Target, Methylated-DNA-[protein]-cysteine S-methyltransferase DNA binding domain-containing protein: MNDFFEQVYAIVGKIPYGKVVSYGEISWMLGRPRSAREVGRAMRFCPEKLPCHRVVRADGSITGDSHAEVRKILLENEGITFLPGGRVDMKTHRWSG

Starting nanobody (VHH), numbered sequentially: QVQLVESGGGLVQAGASLRLSCAASGSIFDYPEYDIGWYRQAPGKQRELVAAILFSTDKTNYADSVKGRFTISRDRAKNMVYLQMNSLKPEDTAVYYCNFDINDEDDSYESWGQGTQVTVSS

Computed backbone of the complex, before any changes:
């Protein structure tokens, strides 16, 4: 198992209900600035038991893959609001760690 | 486009201090999250990250070789980023560059300043 992936998943497991965090912020929480692409790679294999849907792009958009609509529904069920254009209201819902 | 202009370099004795400044302008406000970093490059060496600051949280990161001696900070009102360099050593001699980067999962944009020379004599 990639040690970096495990560190990413440890952070993901701590994201509170109703909060989100960006890929770039996770990279900084791990002390590895400029590693957002690697965080994104780890998230492709995010264990289903973790709140993987709480990780979004910096502008609040949801990564456009086959699970994007499910992730949006999960966030909406947590009370997360979306701005016009479909981006998470990051000002309100960003987790500071 | 984001424009960066460095200043504050010079020739100093070992043990001295310098403060580098990076003025950021242009479309910087188009980005909800970004970092600004200082890199340095000595002749014949690869460019290396020295310090960076994440603008959304003000979190900082430092190369091991400068921890405890260098401090990165910003003045949000002036769109300035500073690198305070204390206890300078001859090994710190390099051209120092300011860099803007949007660190996101499909990280596609960065911008560089033209650099400022720092020379530390023994």
């Amino acid at each position: 198992m990639n040690d970096f992936f495990e560190q990413v998943y440890a952070i993901v497991g701590k994201i509170p209900y109703g909060k989100v965090v960006s890929y770039g912020e996770i990279s900084w929480m791990l002390g590895r600035p400029r590693s957002a692409r690697e965080v994104g790679r780890a998230m492709r294999f995010c264990p289903e038991k973790l709140p993987c849907h709480r990780v979004v792009r910096a502008d609040g958009s949801i990564t456009g893959d086959s699970h994007a609509e499910v992730r949006k529904i999960l966030l909406e069920n947590e009370g997360i609001t979306f701005l016009p254009g479909g981006r998470v209201d990051m000002k309100t819902h960003r987790w500071s760690g | 486009q984001v424009q960066l202009v460095e200043s504050g370099g010079g020739l100093v004795q070992a043990g001295a201090s310098l403060r580098l400044s990076c003025a950021a302008s242009g479309s910087i406000f188009d980005y909800p999250e970004y970092d600004i970093g200082w890199y340095r490059q000595a002749p014949g060496k690869q460019r290396e990250l020295v310090a960076a600051i994440l603008f959304s949280t003000d979190k900082t990161n430092y190369a091991d070789s400068v921890k405890g001696r260098f401090t990165i900070s910003r003045d949000r009102a002036k769109n300035m980023v500073y690198l305070q360099m204390n206890s300078l050593k001859p090994e710190d001699t390099a051209v120092y560059y300011c860099n803007f980067d949007i660190n996101d999962e499909d990280d596609s944009y960065e911008s560089w300043g033209q650099g400022t020379q720092v020379t530390v004599s023994s």

All structures and outcomes here are computed predictions; nothing is measured in the lab.

## Step 1: N103D

N103D scores below the starting design, the first parent. In CDR3, N103 hydrogen-bonds to target S27 and the A36 backbone and rests against R34. The variant cannot be placed reliably, perhaps because aspartate lacks the amide's hydrogen-bond donor.

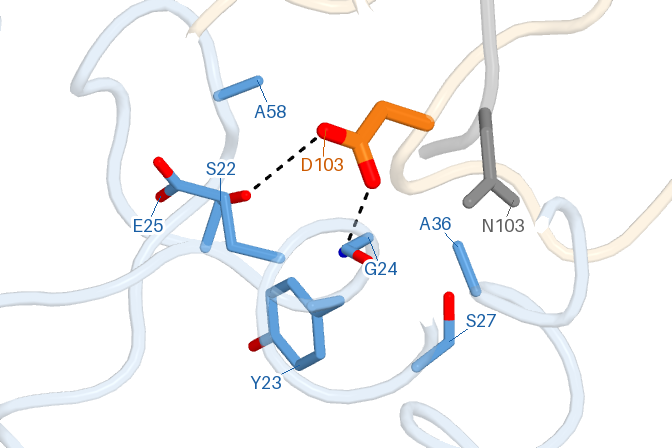
N103D near target S27 and A36, with the old side chain gray, the new one orange and target residues blue. The close-ups each come from a single predicted structure, whose polar contacts are dashed; the text follows the consensus of the predictions, so the two can differ.

## Step 2: I53W/D101Y

The modelled interface deteriorates with I53W/D101Y. I53 in CDR2 only grazes target W28, whereas D101 in CDR3 forms a salt bridge with target R34. No dependable pose emerges. Losing the charge pair is a plausible cause, but the bulky tryptophan may also contribute.

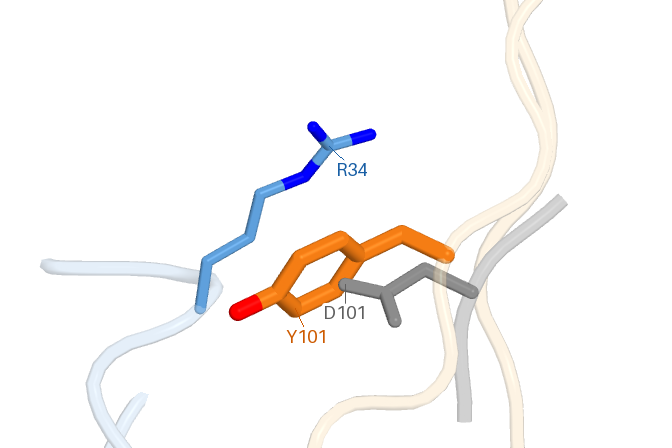
D101Y beside target R34.

## Step 3: D35I

D35I is predicted to be deleterious. This CDR1 aspartate lies against target W28 and pairs with R34. Isoleucine leaves the binder's placement uncertain, suggesting that a nonpolar, branched side chain is a poor neighbour for that arginine.

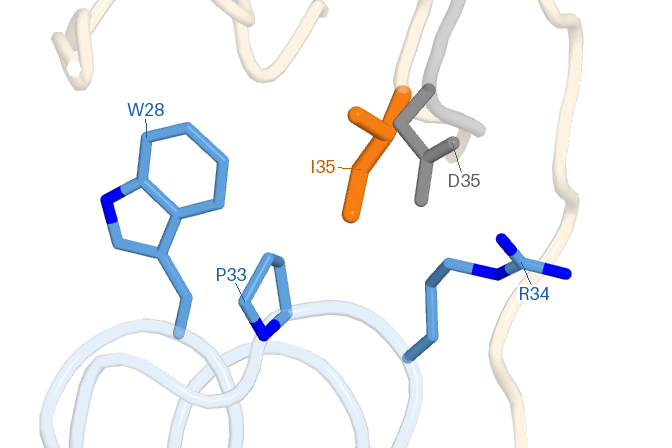
D35I with target W28, P33 and R34.

## Step 4: D104A/D106I

D104A/D106I brings a large predicted loss. In CDR3, D104 touches target R57 and hydrogen-bonds to the A58 backbone, while D106 forms a salt bridge with R57. The variant has no convincing pose. Removing two acids beside an arginine probably explains this, though their shares cannot be separated.

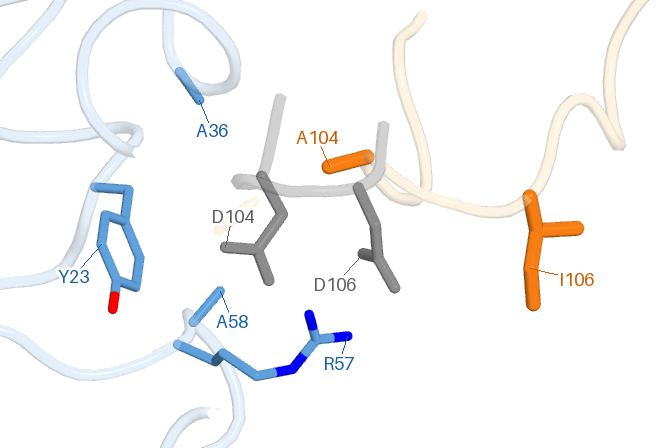
D104A/D106I laid onto the parent's pose, near target Y23, A36, R57 and A58.

## Step 5: E105W

With E105W, the nanobody is less likely to bind, by the model. E105 in CDR3 sits against target Y23, pairs with R57 and hydrogen-bonds to T63. Tryptophan yields no trustworthy pose; its large, uncharged ring presumably fits this polar site poorly.

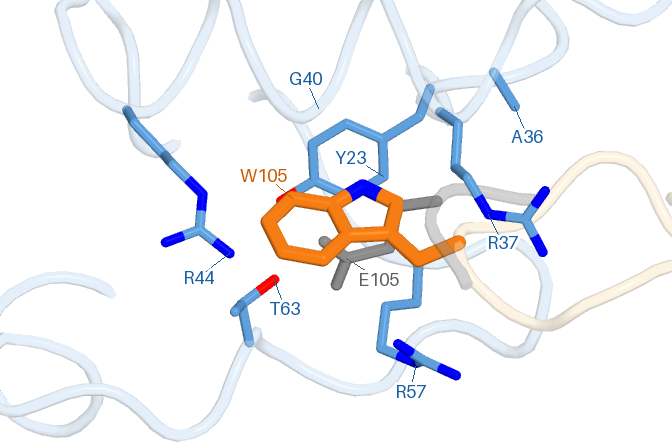
E105W among target Y23, G40, R57 and T63.

## Step 6: E33T/D106E

E33T/D106E brings a large predicted gain and becomes the parent. E33 in CDR1 bonds with target S22 and R94, but sits close to the like-charged target E25. T33 gives up those bonds and nestles against E25 and A58, probably relieving repulsion.

In CDR3, E106 holds target R57 through its own backbone, and the salt bridge passes to binder D104. Binder D35 loses its salt bridge to target R34. This step alone cannot divide the credit between the changes.

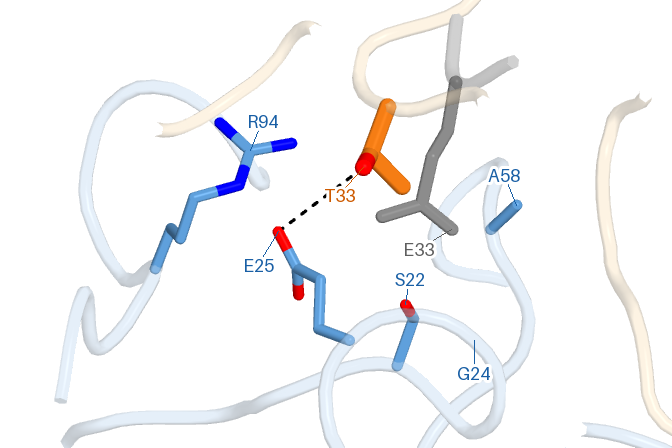
E33T with target S22, E25, A58 and R94.

## Step 7: P32I/N103D

P32I/N103D scores below the parent. P32 in CDR1 touches target A58, D59 and M90, and its backbone hydrogen-bonds to R94; I32 touches only M90 and K91. D103 keeps none of the asparagine's contacts with target G24, S27, R34 and A36. That echoes step 1, although either change could contribute here.

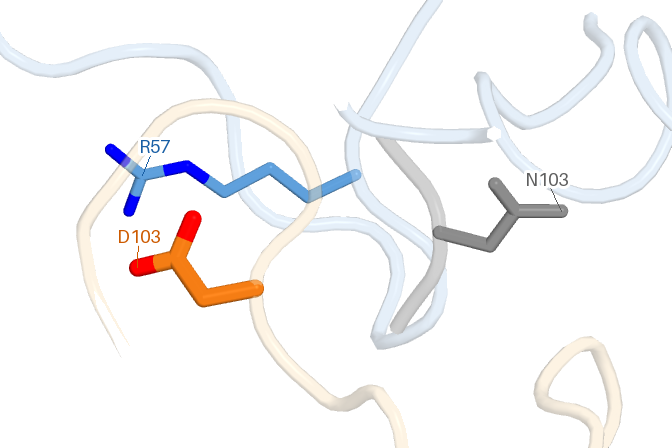
N103D with the parent laid onto the new pose, showing target R57.

## Step 8: T33E

T33E is predicted to be strongly deleterious. The threonine that lies against target E25 and A58 reverts to glutamate, and the pose becomes unreliable. Because binder E106 stays, this isolates position 33 as important to the gain in step 6, consistent with repulsion from target E25.

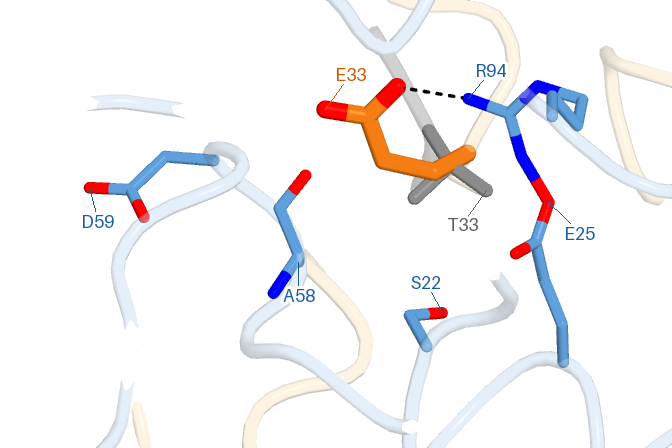
T33E near target S22, E25, A58 and R94.

## Step 9: L54G

The modelled interface deteriorates sharply with L54G. L54 in CDR2 leans on target E25 and W28, while glycine hardly reaches W28. Binder T33 and E105 also lose contact with target A58 and G40, respectively. The leucine appears to supply useful nonpolar packing against the tryptophan.

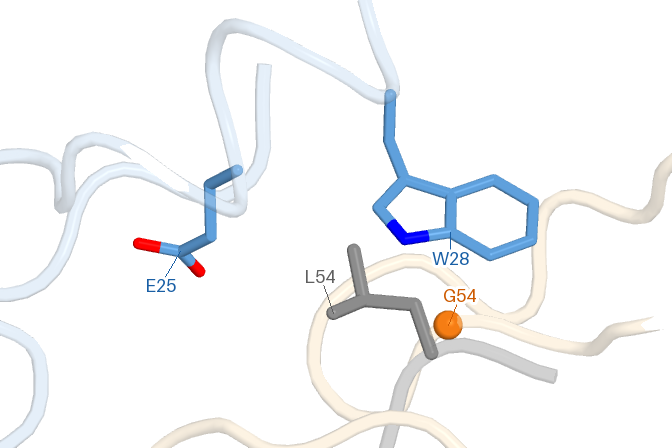
L54G beside target E25 and W28.

## Step 10: L54F

L54F scores far below the parent. Phenylalanine still meets target E25 and W28, but binder S56 loses its hydrogen bond to E25 and its contact with target R94. Binder E110 also loses its salt bridge to target R34. The larger, rigid ring may disturb the surrounding fit.

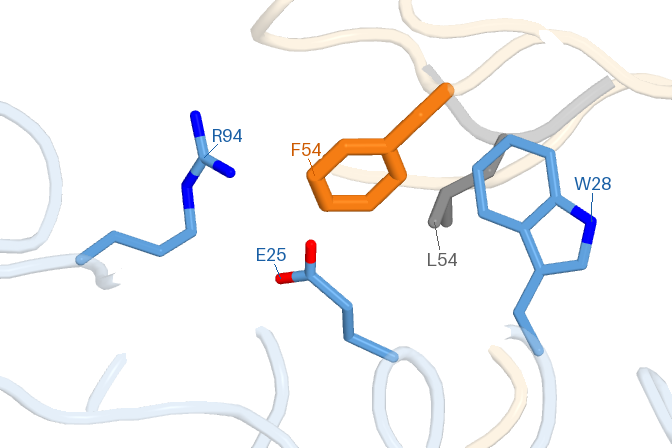
L54F with target E25, W28 and R94.

## Step 11: E110L

E110L is predicted to be neutral and is not kept. Leucine removes this CDR3 position's salt bridge to target R34 and makes no lasting contact of its own. The bridge seems dispensable, perhaps because other binder residues already engage that arginine.

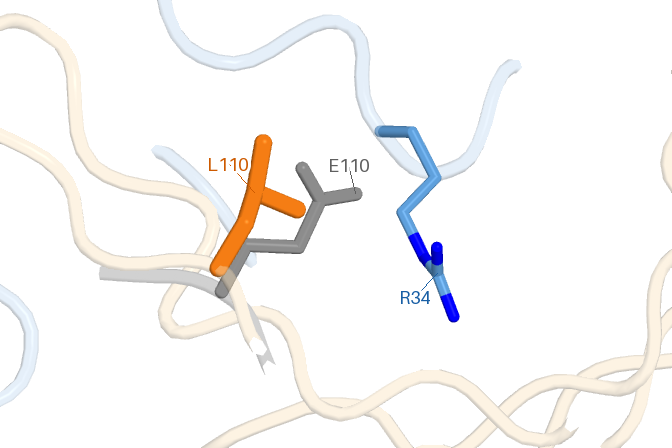
E110L beside target R34.

## Step 12: I102D

I102D makes the nanobody much less likely to bind, by the model. Either side chain at this CDR3 position only brushes target A58, so direct contacts do not explain the result. Elsewhere some polar bonds form, while binder P32, Y39 and L54 each lose packing, hinting that the isoleucine supports the loops' shape.

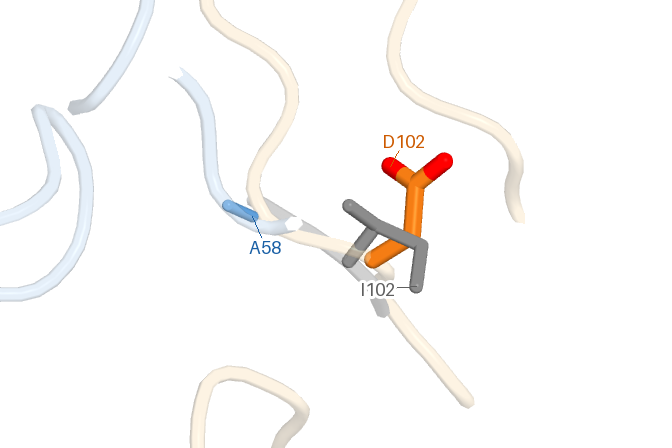
I102D near target A58.

## Step 13: F55M

F55M is predicted to be beneficial and joins the parent. Neither residue at this CDR2 position contacts the target consistently, so the contacts offer no explanation.

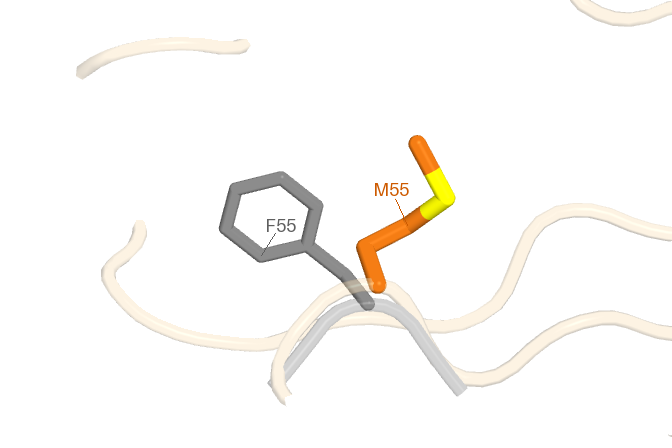
F55M, with no target residue close enough to draw.

## Step 14: N103L/E105I

N103L/E105I gives a predicted loss. L103 still touches target R34 but loses the hydrogen bonds to G24, S27 and A36. I105 lies against target Y23, A36 and R57, without the R57 salt bridge or the T63 hydrogen bond. Packing apparently cannot replace these polar bonds, though neither change is tested alone.

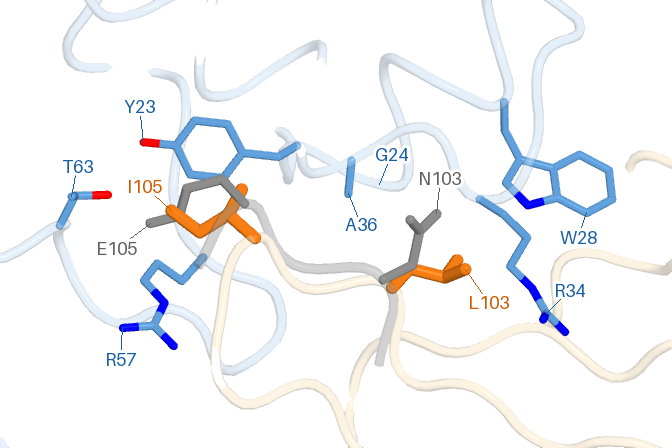
N103L/E105I among target Y23, G24, R34, A36, R57 and T63.

## Step 15: L54R

L54R scores below the parent. Arginine keeps contact with target W28, reaches G24 and forms a salt bridge with E25, as does binder K59. Meanwhile, binder P32 loses target M90 and R94, and binder T33 loses target A58. The new charge pairs seem not to offset this disturbance of CDR1.

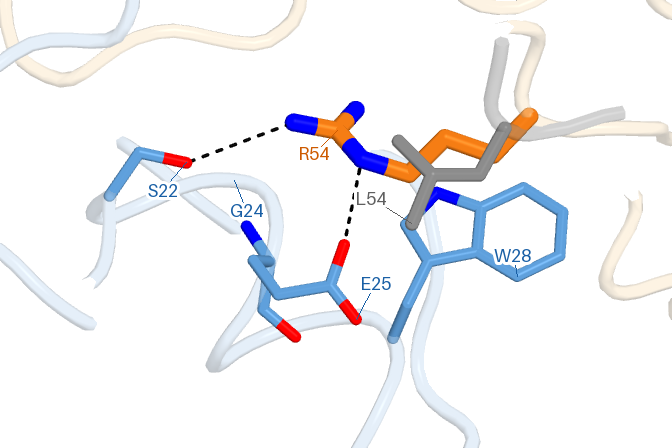
L54R with target S22, G24, E25 and W28.

## Step 16: D104T

A large predicted loss follows D104T. The aspartate pairs with target R57 and hydrogen-bonds to the A58 backbone, whereas threonine merely skims A36, R37 and A58. Binder N103, E105 and E106 each lose a hydrogen bond, although E106 gains a salt bridge to target R57. D104 probably anchors this stretch of CDR3.

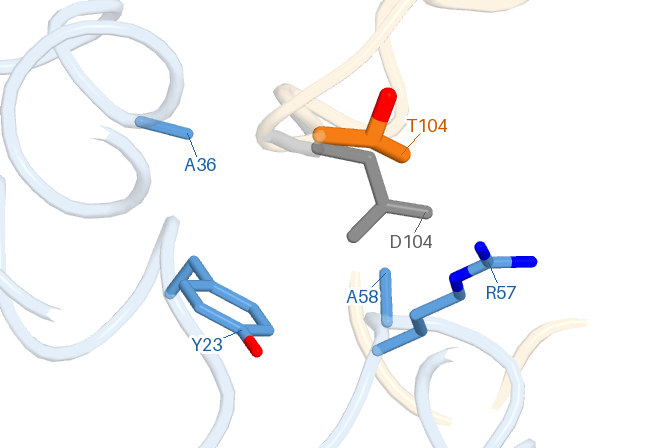
D104T near target Y23, A36, R57 and A58.

## Step 17: K59R

The modelled interface improves with K59R, which is kept. This CDR2 residue stays against target W28 and adds a hydrogen bond to the S96 backbone, plausibly through arginine's longer reach and extra donors. Binder T57 also meets S96, and binder T33 gains hydrogen bonds to target A58 and R94. Binder P32 loses contact with A58, and binder N103 loses its backbone bond to target G24.

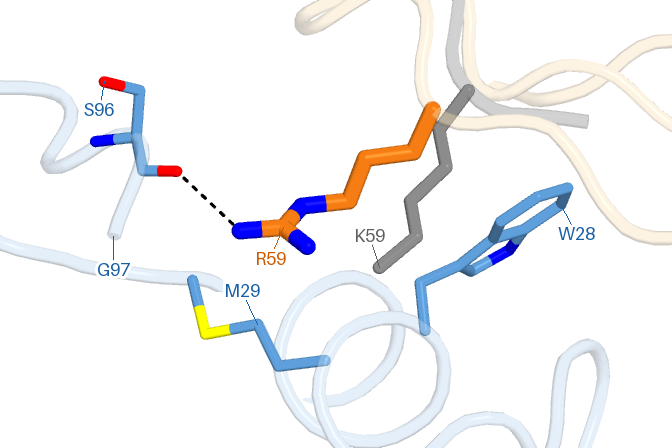
K59R with target W28, M29, S96 and G97.

## Final design

The best design carries E33T/F55M/K59R/D106E and scores far above the start, with a confidently predicted interface: QVQLVESGGGLVQAGASLRLSCAASGSIFDYPTYDIGWYRQAPGKQRELVAAILMSTDRTNYADSVKGRFTISRDRAKNMVYLQMNSLKPEDTAVYYCNFDINDEEDSYESWGQGTQVTVSS

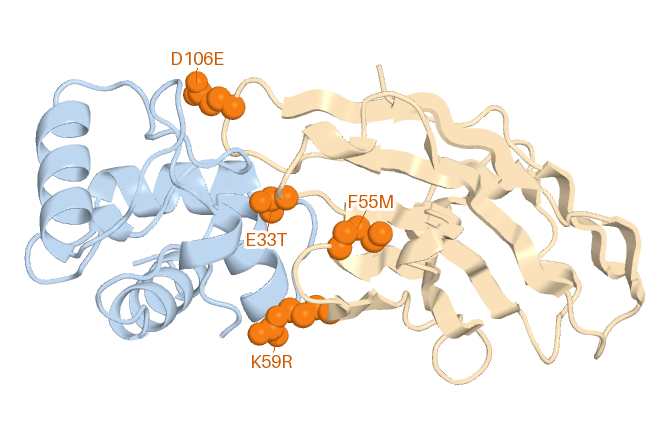
The final complex, with the target pale blue, the binder pale orange and the E33T/F55M/K59R/D106E side chains as orange spheres.

## What the target wants

The predictions favor acidic and polar groups around target R34 and R57. Binder D35 and D101 pair with R34, supported by hydrogen bonds from binder Y39 and N99, while binder D104 and E105 pair with R57. Between these sites, binder position 103 favors asparagine's neutral amide, which bonds to target S27 and the A36 backbone.

Around target E25 and W28, the model prefers a small, neutral threonine at binder position 33 and leucine at 54. At 59 it prefers arginine, which lies on W28 and reaches the target S96 backbone. Methionine at 55 and isoleucine at 102 are also favored, despite little or no direct contact.

The predictions argue against acids at binder positions 33, 102 and 103, against glycine, phenylalanine or arginine at 54, and against replacing the central acids facing R34 and R57 with uncharged residues. A salt bridge alone is a poor guide: the one from binder E110 appears expendable, and those from binder E33 and R54 come with poorer predicted binding.